User: The bacterial ribonuclease VapC has a surface where greasy side chains lie beside acidic ones. How does a nanobody cover the first kind without leaving the second short of water or polar partners?

The target sequence is: MTVLDASAVLAWLKAEPGAEQVQAALDRGDAVISAVNLAEVLSRFQDAGHDLRAVAQDLEVSGLRTLAFDREGAVESGVLRDVTRAAGLSLGDRACLALGQALGRPVLTADRAWATLGLPGEVTVIR

The starting nanobody is: EVQLVESGGGLVQPGGSLRLSCTASGMTSKITRMGWYRQAPGNQRELAATIILMVLTEYADSVKGRFTISRDKNTVYLQMNSLKPEDTAVYYCHLAVPAEGEDPVEYWGQGTQVTVSS

Predicted complex (target, then binder):
Amino acid sequence: MTVLDASAVLAWLKAEPGAEQVQAALDRGDAVISAVNLAEVLSRFQDAGHDLRAVAQDLEVSGLRTLAFDREGAVESGVLRDVTRAAGLSLGDRACLALGQALGRPVLTADRAWATLGLPGEVTVIR
Amino acid sequence: EVQLVESGGGLVQPGGSLRLSCTASGMTSKITRMGWYRQAPGNQRELAATIILMVLTEYADSVKGRFTISRDKNTVYLQMNSLKPEDTAVYYCHLAVPAEGEDPVEYWGQGTQVTVSS
């Protein structure tokens, strides 16, 4: 499985450089996202009047699997605050990292600030 | 090999309508983004409309409210209403596929001429 943060999914939707890694994960059927990050992605399209439920369905059909944000994810997200504060990671970013740690799987992001993290586990900045 | 085939262009009077279509073939990945660009004589090619997945649409300000992009599987359509002489251009079907490297690989159709004139 490959965990995507919101910025990676947005980069893929916009066909931005580096999105080929996201496309590959979707094509293999092993792309997952935290429900928190799915909400962030959908929220980016609110002001344009899109049917967000239809967008969510399109993402699922494209191979993006959503995983619940549970108690363990919440605890780890809180624990991650100190080590991610300097990079400016949000609660949603930490939920993504927590999911990657819980699964023992790589995380893809388009946010260059994540390159400065010294966390256990694999984080790839696609840009 | 990826191929894009456009159709539906032609000559219309101002205020008229045309519907363009474009079918993509030879794809090995799911197509995420398809669209239409246009190029008037002496100008650079510019975005007219783009559709992401099946429902996320974006339009150039100059065509917003008059053009509607839609998609069915690997075929993209551009419904052009209330056409103006300034819409005269060659319209190119476009898709972009993420690729190894900095920029996506872009595929273009041969273009279909749209002429709006009395």

Reply: It has to match shape and polarity residue by residue. Every structure here, and every gain, loss or tie in binding, is a computational estimate rather than a measurement. Substitutions are always in the binder, which is numbered sequentially rather than by an antibody scheme.

User: The starting design has no reliable pose, so no contacts to go on. Briefly: valine 55 to serine in CDR2, with proline 98 to valine and glycine 101 to threonine in CDR3, and predicted binding?

Reply: It improves, and this variant becomes the baseline. Ser55 hydrogen-bonds to the target's Asp58 through both backbone and side chain. Val98 rests against the target's Trp12, Ala15, Ala19 and Gln23, while Thr101 only grazes its Glu20. A hydroxyl suits a carboxylate and valine suits a largely nonpolar patch, but no substitution can be credited alone.

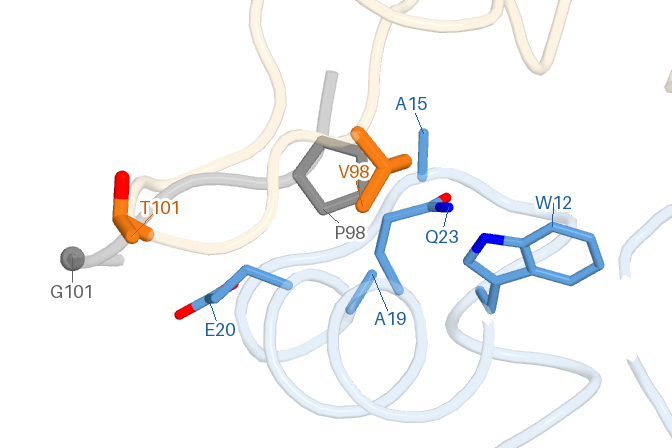
Proline 98 to valine and glycine 101 to threonine, with old side chains gray, new ones orange, and target residues, including Trp12, Ala19 and Glu20, blue. These views use one predicted model apiece and draw its polar contacts as dashes; the discussion ignores those that don't recur across predictions.

User: The binder's Leu56 lies against the target's Phe45 and His50, while its Ala99 brushes the target's Glu20 and Gln23, and its Glu102 brushes Glu20. How would you classify leucine 56 to phenylalanine, alanine 99 to leucine and glutamate 102 to aspartate together?

Reply: Strongly affinity-reducing, by prediction, with no dependable pose left. The extra bulk at 56 or 99 may not fit, though the cause is not isolated.

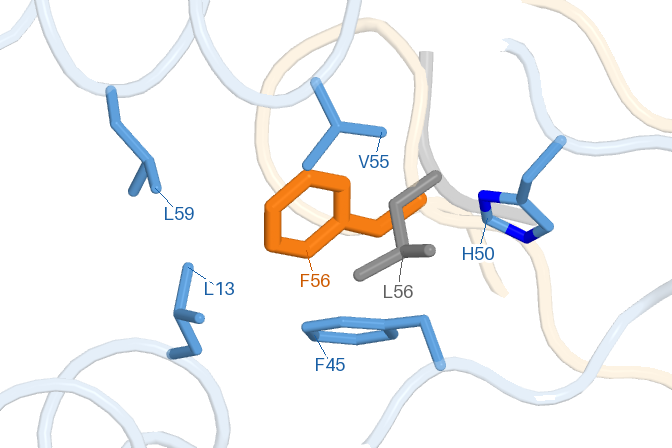
Leucine 56 to phenylalanine, with the target's Leu13, Phe45 and His50.

User: In the binder, Ile52 touches the target's Leu13, Glu100 its Ala24 and similarly charged Asp27, and Pro104 its Ala15 and Glu16. Would isoleucine 52 to leucine, glutamate 100 to aspartate and proline 104 to arginine tighten or loosen the grip?

Reply: Loosen it greatly, the prediction says, and the binder finds no settled position. Aspartate keeps the negative charge, and losing proline may slacken CDR3, but any of the three could be responsible.

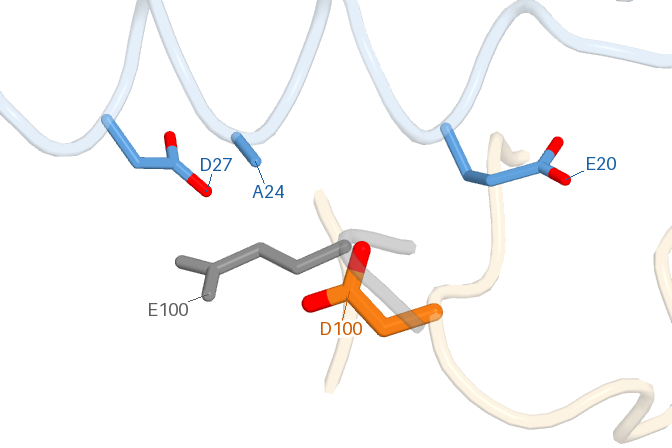
Glutamate 100 to aspartate, with the target's Glu20, Ala24 and Asp27.

User: Lys30, in the binder's CDR1, has no lasting contact with the target. Does lysine 30 to arginine leave affinity intact?

Reply: Yes, predicted affinity is about the same, and the baseline stays. Arg30 hydrogen-bonds to the backbone of the target's Ser62, and the binder's Glu100 picks up contact with the target's Gln23. An exposed hydrogen bond may do little more than replace one with water.

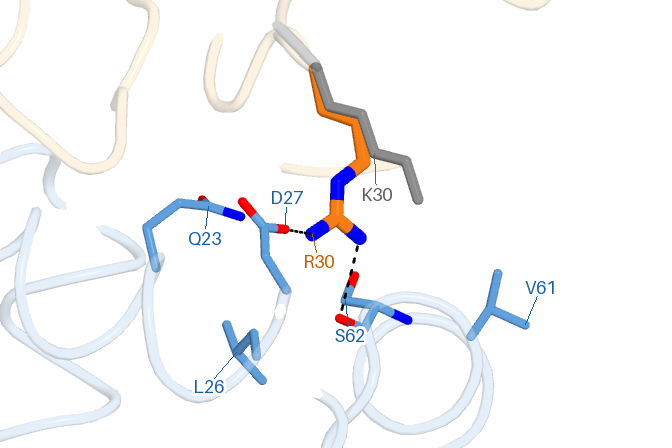
Lysine 30 to arginine, with the target's Asp27, Val61 and Ser62.

User: The binder's Val98 sits among the target's Trp12, Ala15, Ala19 and Gln23. Could valine 98 to tyrosine give a tighter hold?

Reply: No, a far looser hold is predicted, without a trustworthy pose. The ring is probably too large for the space valine occupies.

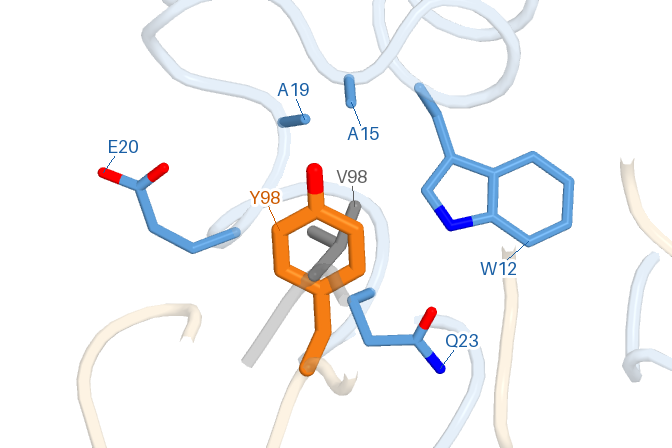
Valine 98 to tyrosine, with the target's Trp12, Ala15, Ala19 and Gln23.

User: The binder's Ser55 hydrogen-bonds to the target's Asp58. Is serine 55 to glycine an upgrade or a downgrade?

Reply: A large predicted downgrade, and the pose becomes uncertain. Glycine lacks the hydroxyl, and its flexibility may also unsettle the backbone hydrogen bond. This single substitution suggests that serine matters here.

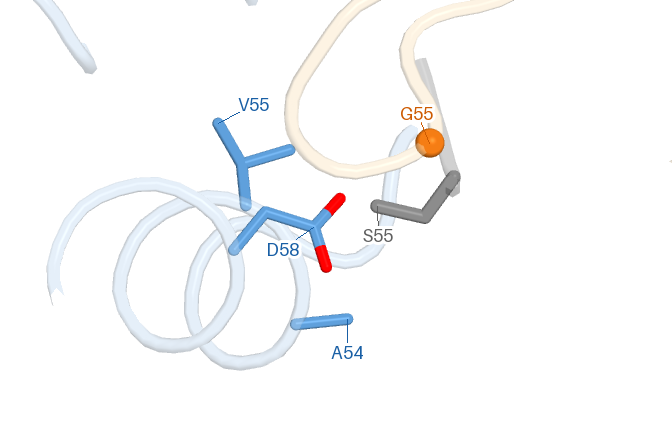
Serine 55 to glycine, laid onto the baseline's pose, with the target's Ala54, Val55 and Asp58.

User: The binder's Leu53 meets the target's Trp12, Leu13 and Asp58, Leu56 its Phe45 and His50, and Pro104 its Ala15 and Glu16. Briefly: leucine 53 to isoleucine, leucine 56 to tyrosine, proline 104 to glutamate, and binding?

Reply: They impair predicted binding severely, leaving no credible pose. Altered branching at 53, a ring at 56 and a new acid near the target's Glu16 are all plausible causes.

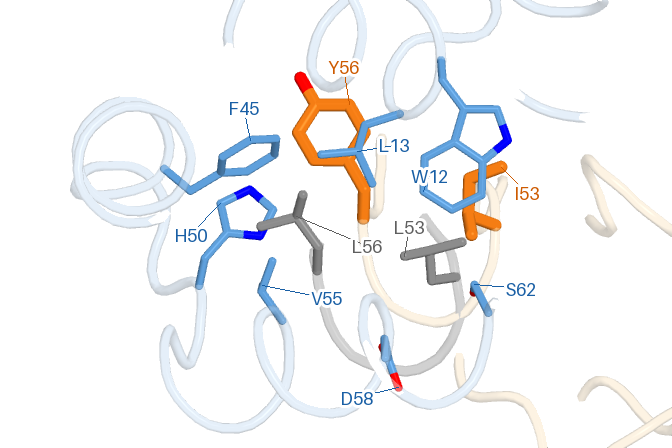
Leucine 53 to isoleucine and leucine 56 to tyrosine, with the target's Trp12, Leu13, Phe45, His50 and Asp58.

User: The binder's Ser55 bonds to the target's Asp58, Val98 covers its Trp12 patch, and Ala99 skims its Glu20 and Gln23. Classify serine 55 to glycine, valine 98 to tryptophan and alanine 99 to glycine as affinity-enhancing, affinity-reducing or neutral.

Reply: Sharply affinity-reducing in the model, with no reliable placement. Gly55 is already that damaging alone, so this says little about the other two.

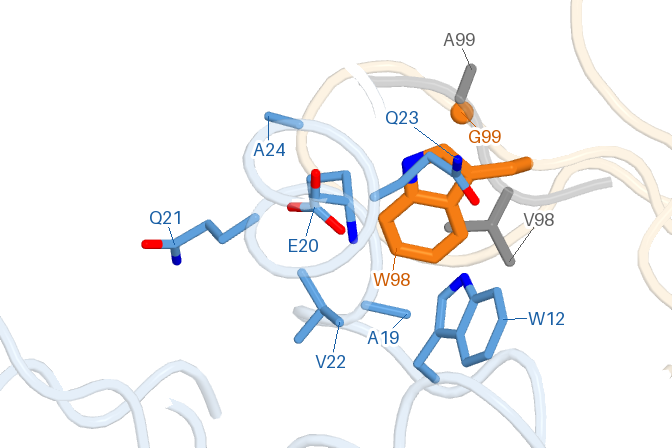
Valine 98 to tryptophan and alanine 99 to glycine, laid onto the baseline's pose, with the target's Trp12, Ala19, Glu20 and Gln23.

User: The binder's Arg33 hydrogen-bonds to the target's Leu13 backbone and leans on its Lys14. Ile52 also touches that Leu13, and the binder's Met54 backbone bonds to the target's Asp58. What do arginine 33 to tryptophan, isoleucine 52 to methionine and methionine 54 to arginine do to the grip?

Reply: They are expected to loosen it. Trp33 and Arg54 still touch the target's Lys14 and Asp58 respectively, but both hydrogen bonds disappear, and Met52 only grazes the target's Leu13 and Phe45. The binder's Leu53 gains the target's Leu59, while Val98 trades the target's Trp12 for Glu20. The new contacts apparently cannot repay the lost bonds and packing.

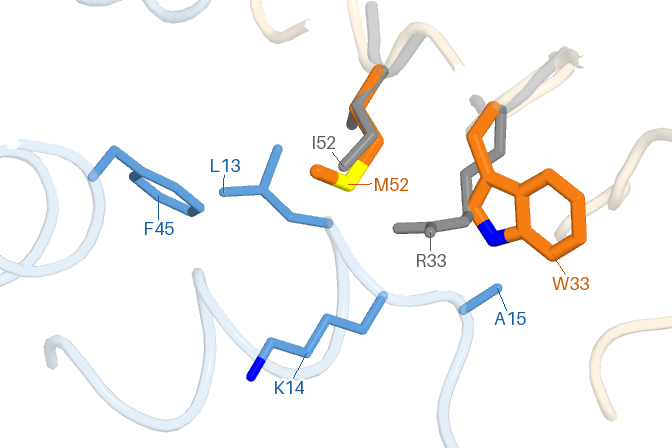
Arginine 33 to tryptophan and isoleucine 52 to methionine, with the target's Leu13, Lys14 and Phe45.

User: Back to the binder's Val98, against the target's Trp12, Ala15, Ala19 and Gln23. Does valine 98 to leucine preserve affinity?

Reply: No, predicted affinity drops steeply, and no pose is convincing. Leucine is only one carbon larger but branches farther from the backbone, so this spot seems to need valine's compact shape as well as its greasiness.

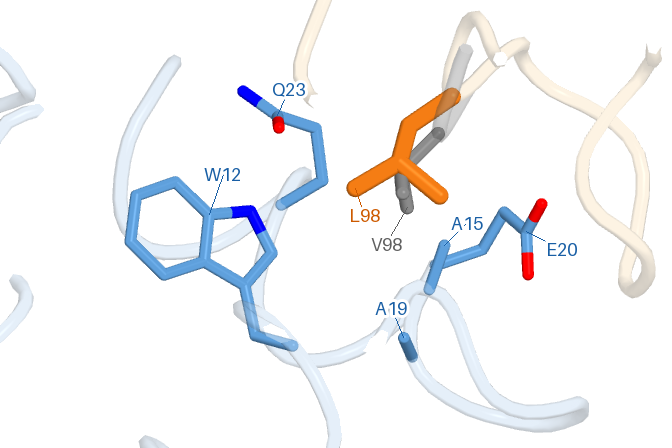
Valine 98 to leucine, with the target's Trp12, Ala15, Ala19 and Gln23.

User: The binder's Leu56 contacts the target's Phe45 and His50. Could leucine 56 to isoleucine give a tighter hold?

Reply: Yes, a much tighter predicted hold, and this is the new baseline. Ile56 keeps both contacts and adds the target's Leu13 and Val55. The two side chains are isomers, so branching nearer the backbone probably fits this hydrophobic cluster better.

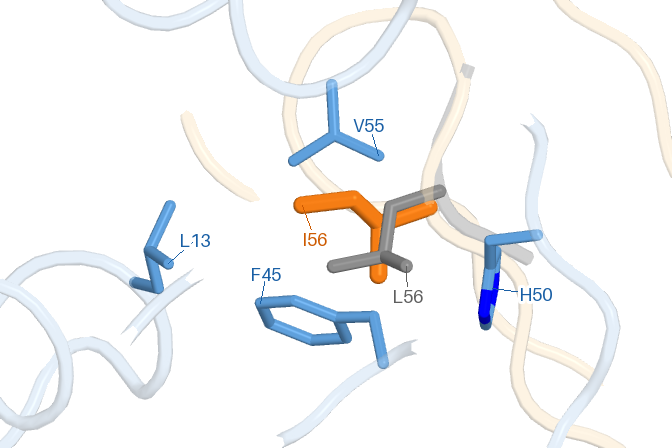
Leucine 56 to isoleucine, with the target's Leu13, Phe45, His50 and Val55.

User: With Ile56 in place, the binder's Val98 still covers the target's Trp12 patch. Is valine 98 to tyrosine an upgrade or a downgrade on this baseline?

Reply: Again a large predicted downgrade, though now with a pose. Tyr98 keeps valine's partners, adds the target's Glu20, and hydrogen-bonds to the backbone of its Trp12 and Ala15. However, the binder's Thr32 loses the target's Leu13, and Glu100 draws away from the target's Ala24 and Asp27. The ring seems to win its contacts by displacing other parts of the interface.

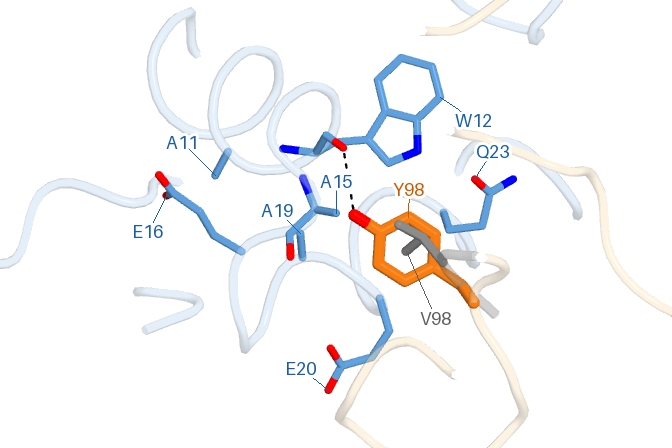
Valine 98 to tyrosine, with the target's Trp12, Ala15, Ala19 and Glu20.

User: The binder's Leu53 nestles against the target's Trp12, Leu13 and Asp58. Briefly: leucine 53 to asparagine and binding?

Reply: It badly impairs modelled binding. Asn53 touches and hydrogen-bonds to the target's Asp58 but gives up Trp12 and Leu13. The binder's Ile56 also loses the target's His50, and Val98 loses its Trp12. One polar bond appears a poor exchange for hydrophobic packing that supports both loops.

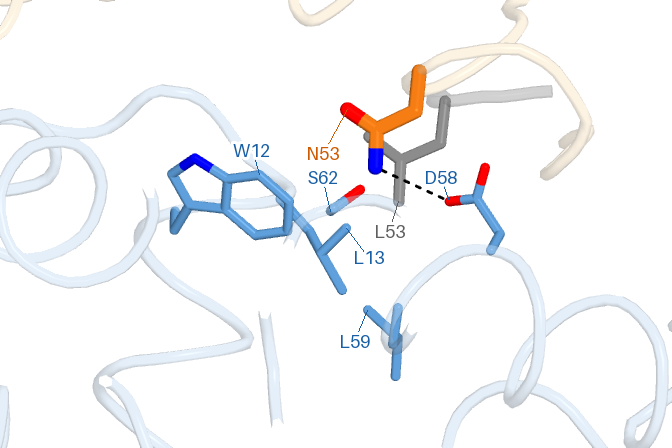
Leucine 53 to asparagine, with the target's Trp12, Leu13 and Asp58.

User: Asp103, in the binder's CDR3, lies near the target's Glu20, which is also negative. How would you classify aspartate 103 to proline?

Reply: Strongly affinity-enhancing, by prediction, so it joins the baseline. Pro103 makes only glancing contact with that Glu20. The benefit probably comes from removing repulsion, perhaps helped by a stiffer loop.

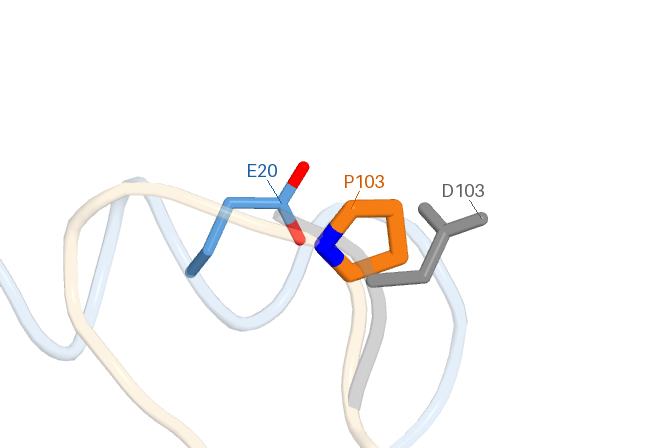
Aspartate 103 to proline, with the target's Glu20.

User: The binder's Arg33 engages the target's Leu13 and Lys14, Met54 bonds to its Asp58, and Glu100 lies against its Ala24 and Asp27. Would arginine 33 to glutamine, methionine 54 to leucine and glutamate 100 to alanine tighten or loosen the grip?

Reply: Likely neither, according to the prediction, and the baseline stands. Gln33 hydrogen-bonds to the backbone of the target's Leu13 and Lys14, and Leu54 keeps the backbone bond to its Asp58. Ala100 retains the target's Ala24 and sheds the repulsion with Asp27, but also that packing, so the effects may cancel.

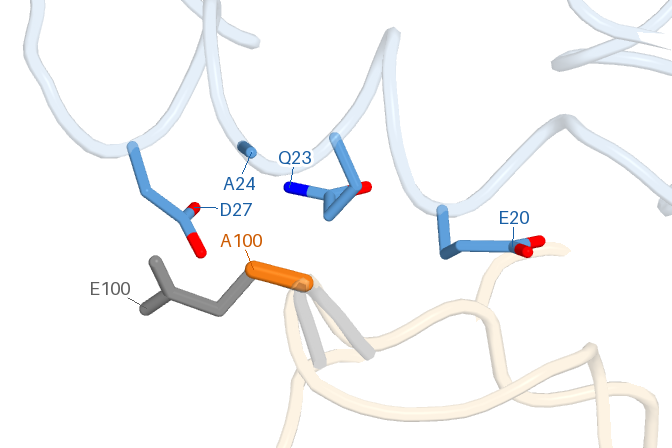
Glutamate 100 to alanine, with the target's Gln23, Ala24 and Asp27.

User: The binder's Lys30 has no steady partner, Arg33 holds the target's Leu13 and Lys14, and Ala99 brushes its Glu20 and Gln23. Do lysine 30 to arginine, arginine 33 to glutamine and alanine 99 to serine leave affinity intact?

Reply: Yes, computed affinity is essentially unchanged, and none is carried forward. Arg30 forms a salt bridge with the target's Asp27, Gln33 again bonds to its Leu13 and Lys14 backbone, and Ser99 keeps alanine's faint contacts. The contacts do not explain why the salt bridge brings no net gain.

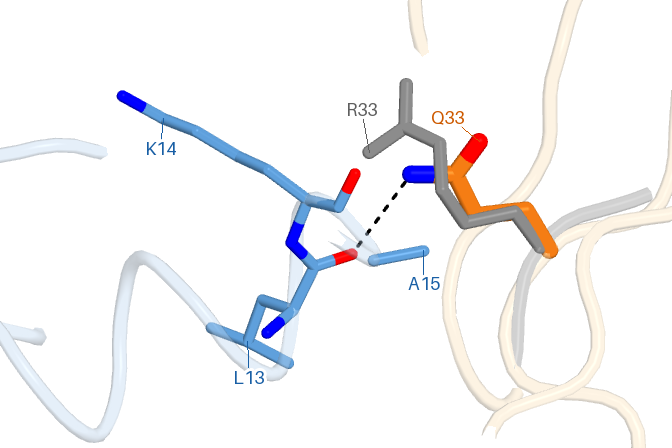
Arginine 33 to glutamine, with the target's Leu13, Lys14 and Ala15.

User: Which design comes out best overall?

Reply: The one carrying Ser55, Ile56, Val98, Thr101 and Pro103. It has a confidently modelled interface and far better predicted binding than the start.

Its sequence is: EVQLVESGGGLVQPGGSLRLSCTASGMTSKITRMGWYRQAPGNQRELAATIILMSITEYADSVKGRFTISRDKNTVYLQMNSLKPEDTAVYYCHLAVVAETEPPVEYWGQGTQVTVSS

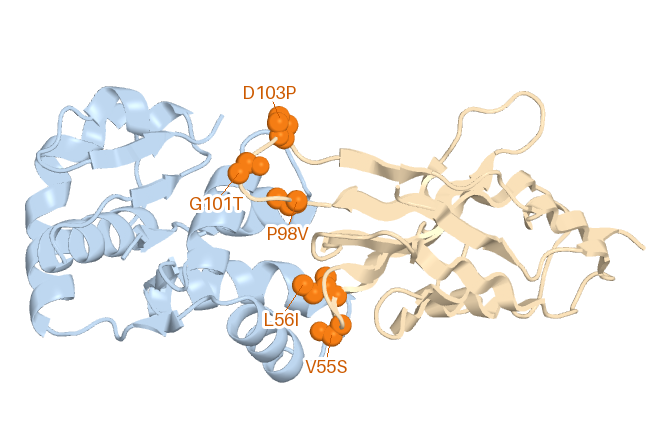
The whole final complex, with the target pale blue, the binder pale orange, and side chains that differ from the start as orange spheres.

User: So what does this target want from a binder?

Reply: The predictions favor closely fitted aliphatic side chains: the binder's Leu53 and Val98 on the target's Trp12, Ile56 among its Leu13, Phe45, His50 and Val55, and Ile52 beside its Leu13. They also favor hydrogen bonds around that core, from the binder's Ser55 hydroxyl and the backbone at 54 and 55 to the target's Asp58, from Thr57's backbone to the target's His50, and from arginine or glutamine at 33 to the target's Leu13 backbone. In CDR3, they favor proline over aspartate at 103, near the target's Glu20, with Pro104 resting on its Ala15 and Glu16.

They argue against larger side chains at binder position 98, glycine at 55 and polar asparagine at 53. Rings at 56 and replacements for Pro104 are suspect too, though seen only in combinations. An added hydrogen bond or salt bridge does not by itself raise predicted affinity, least of all when it disturbs the hydrophobic fit.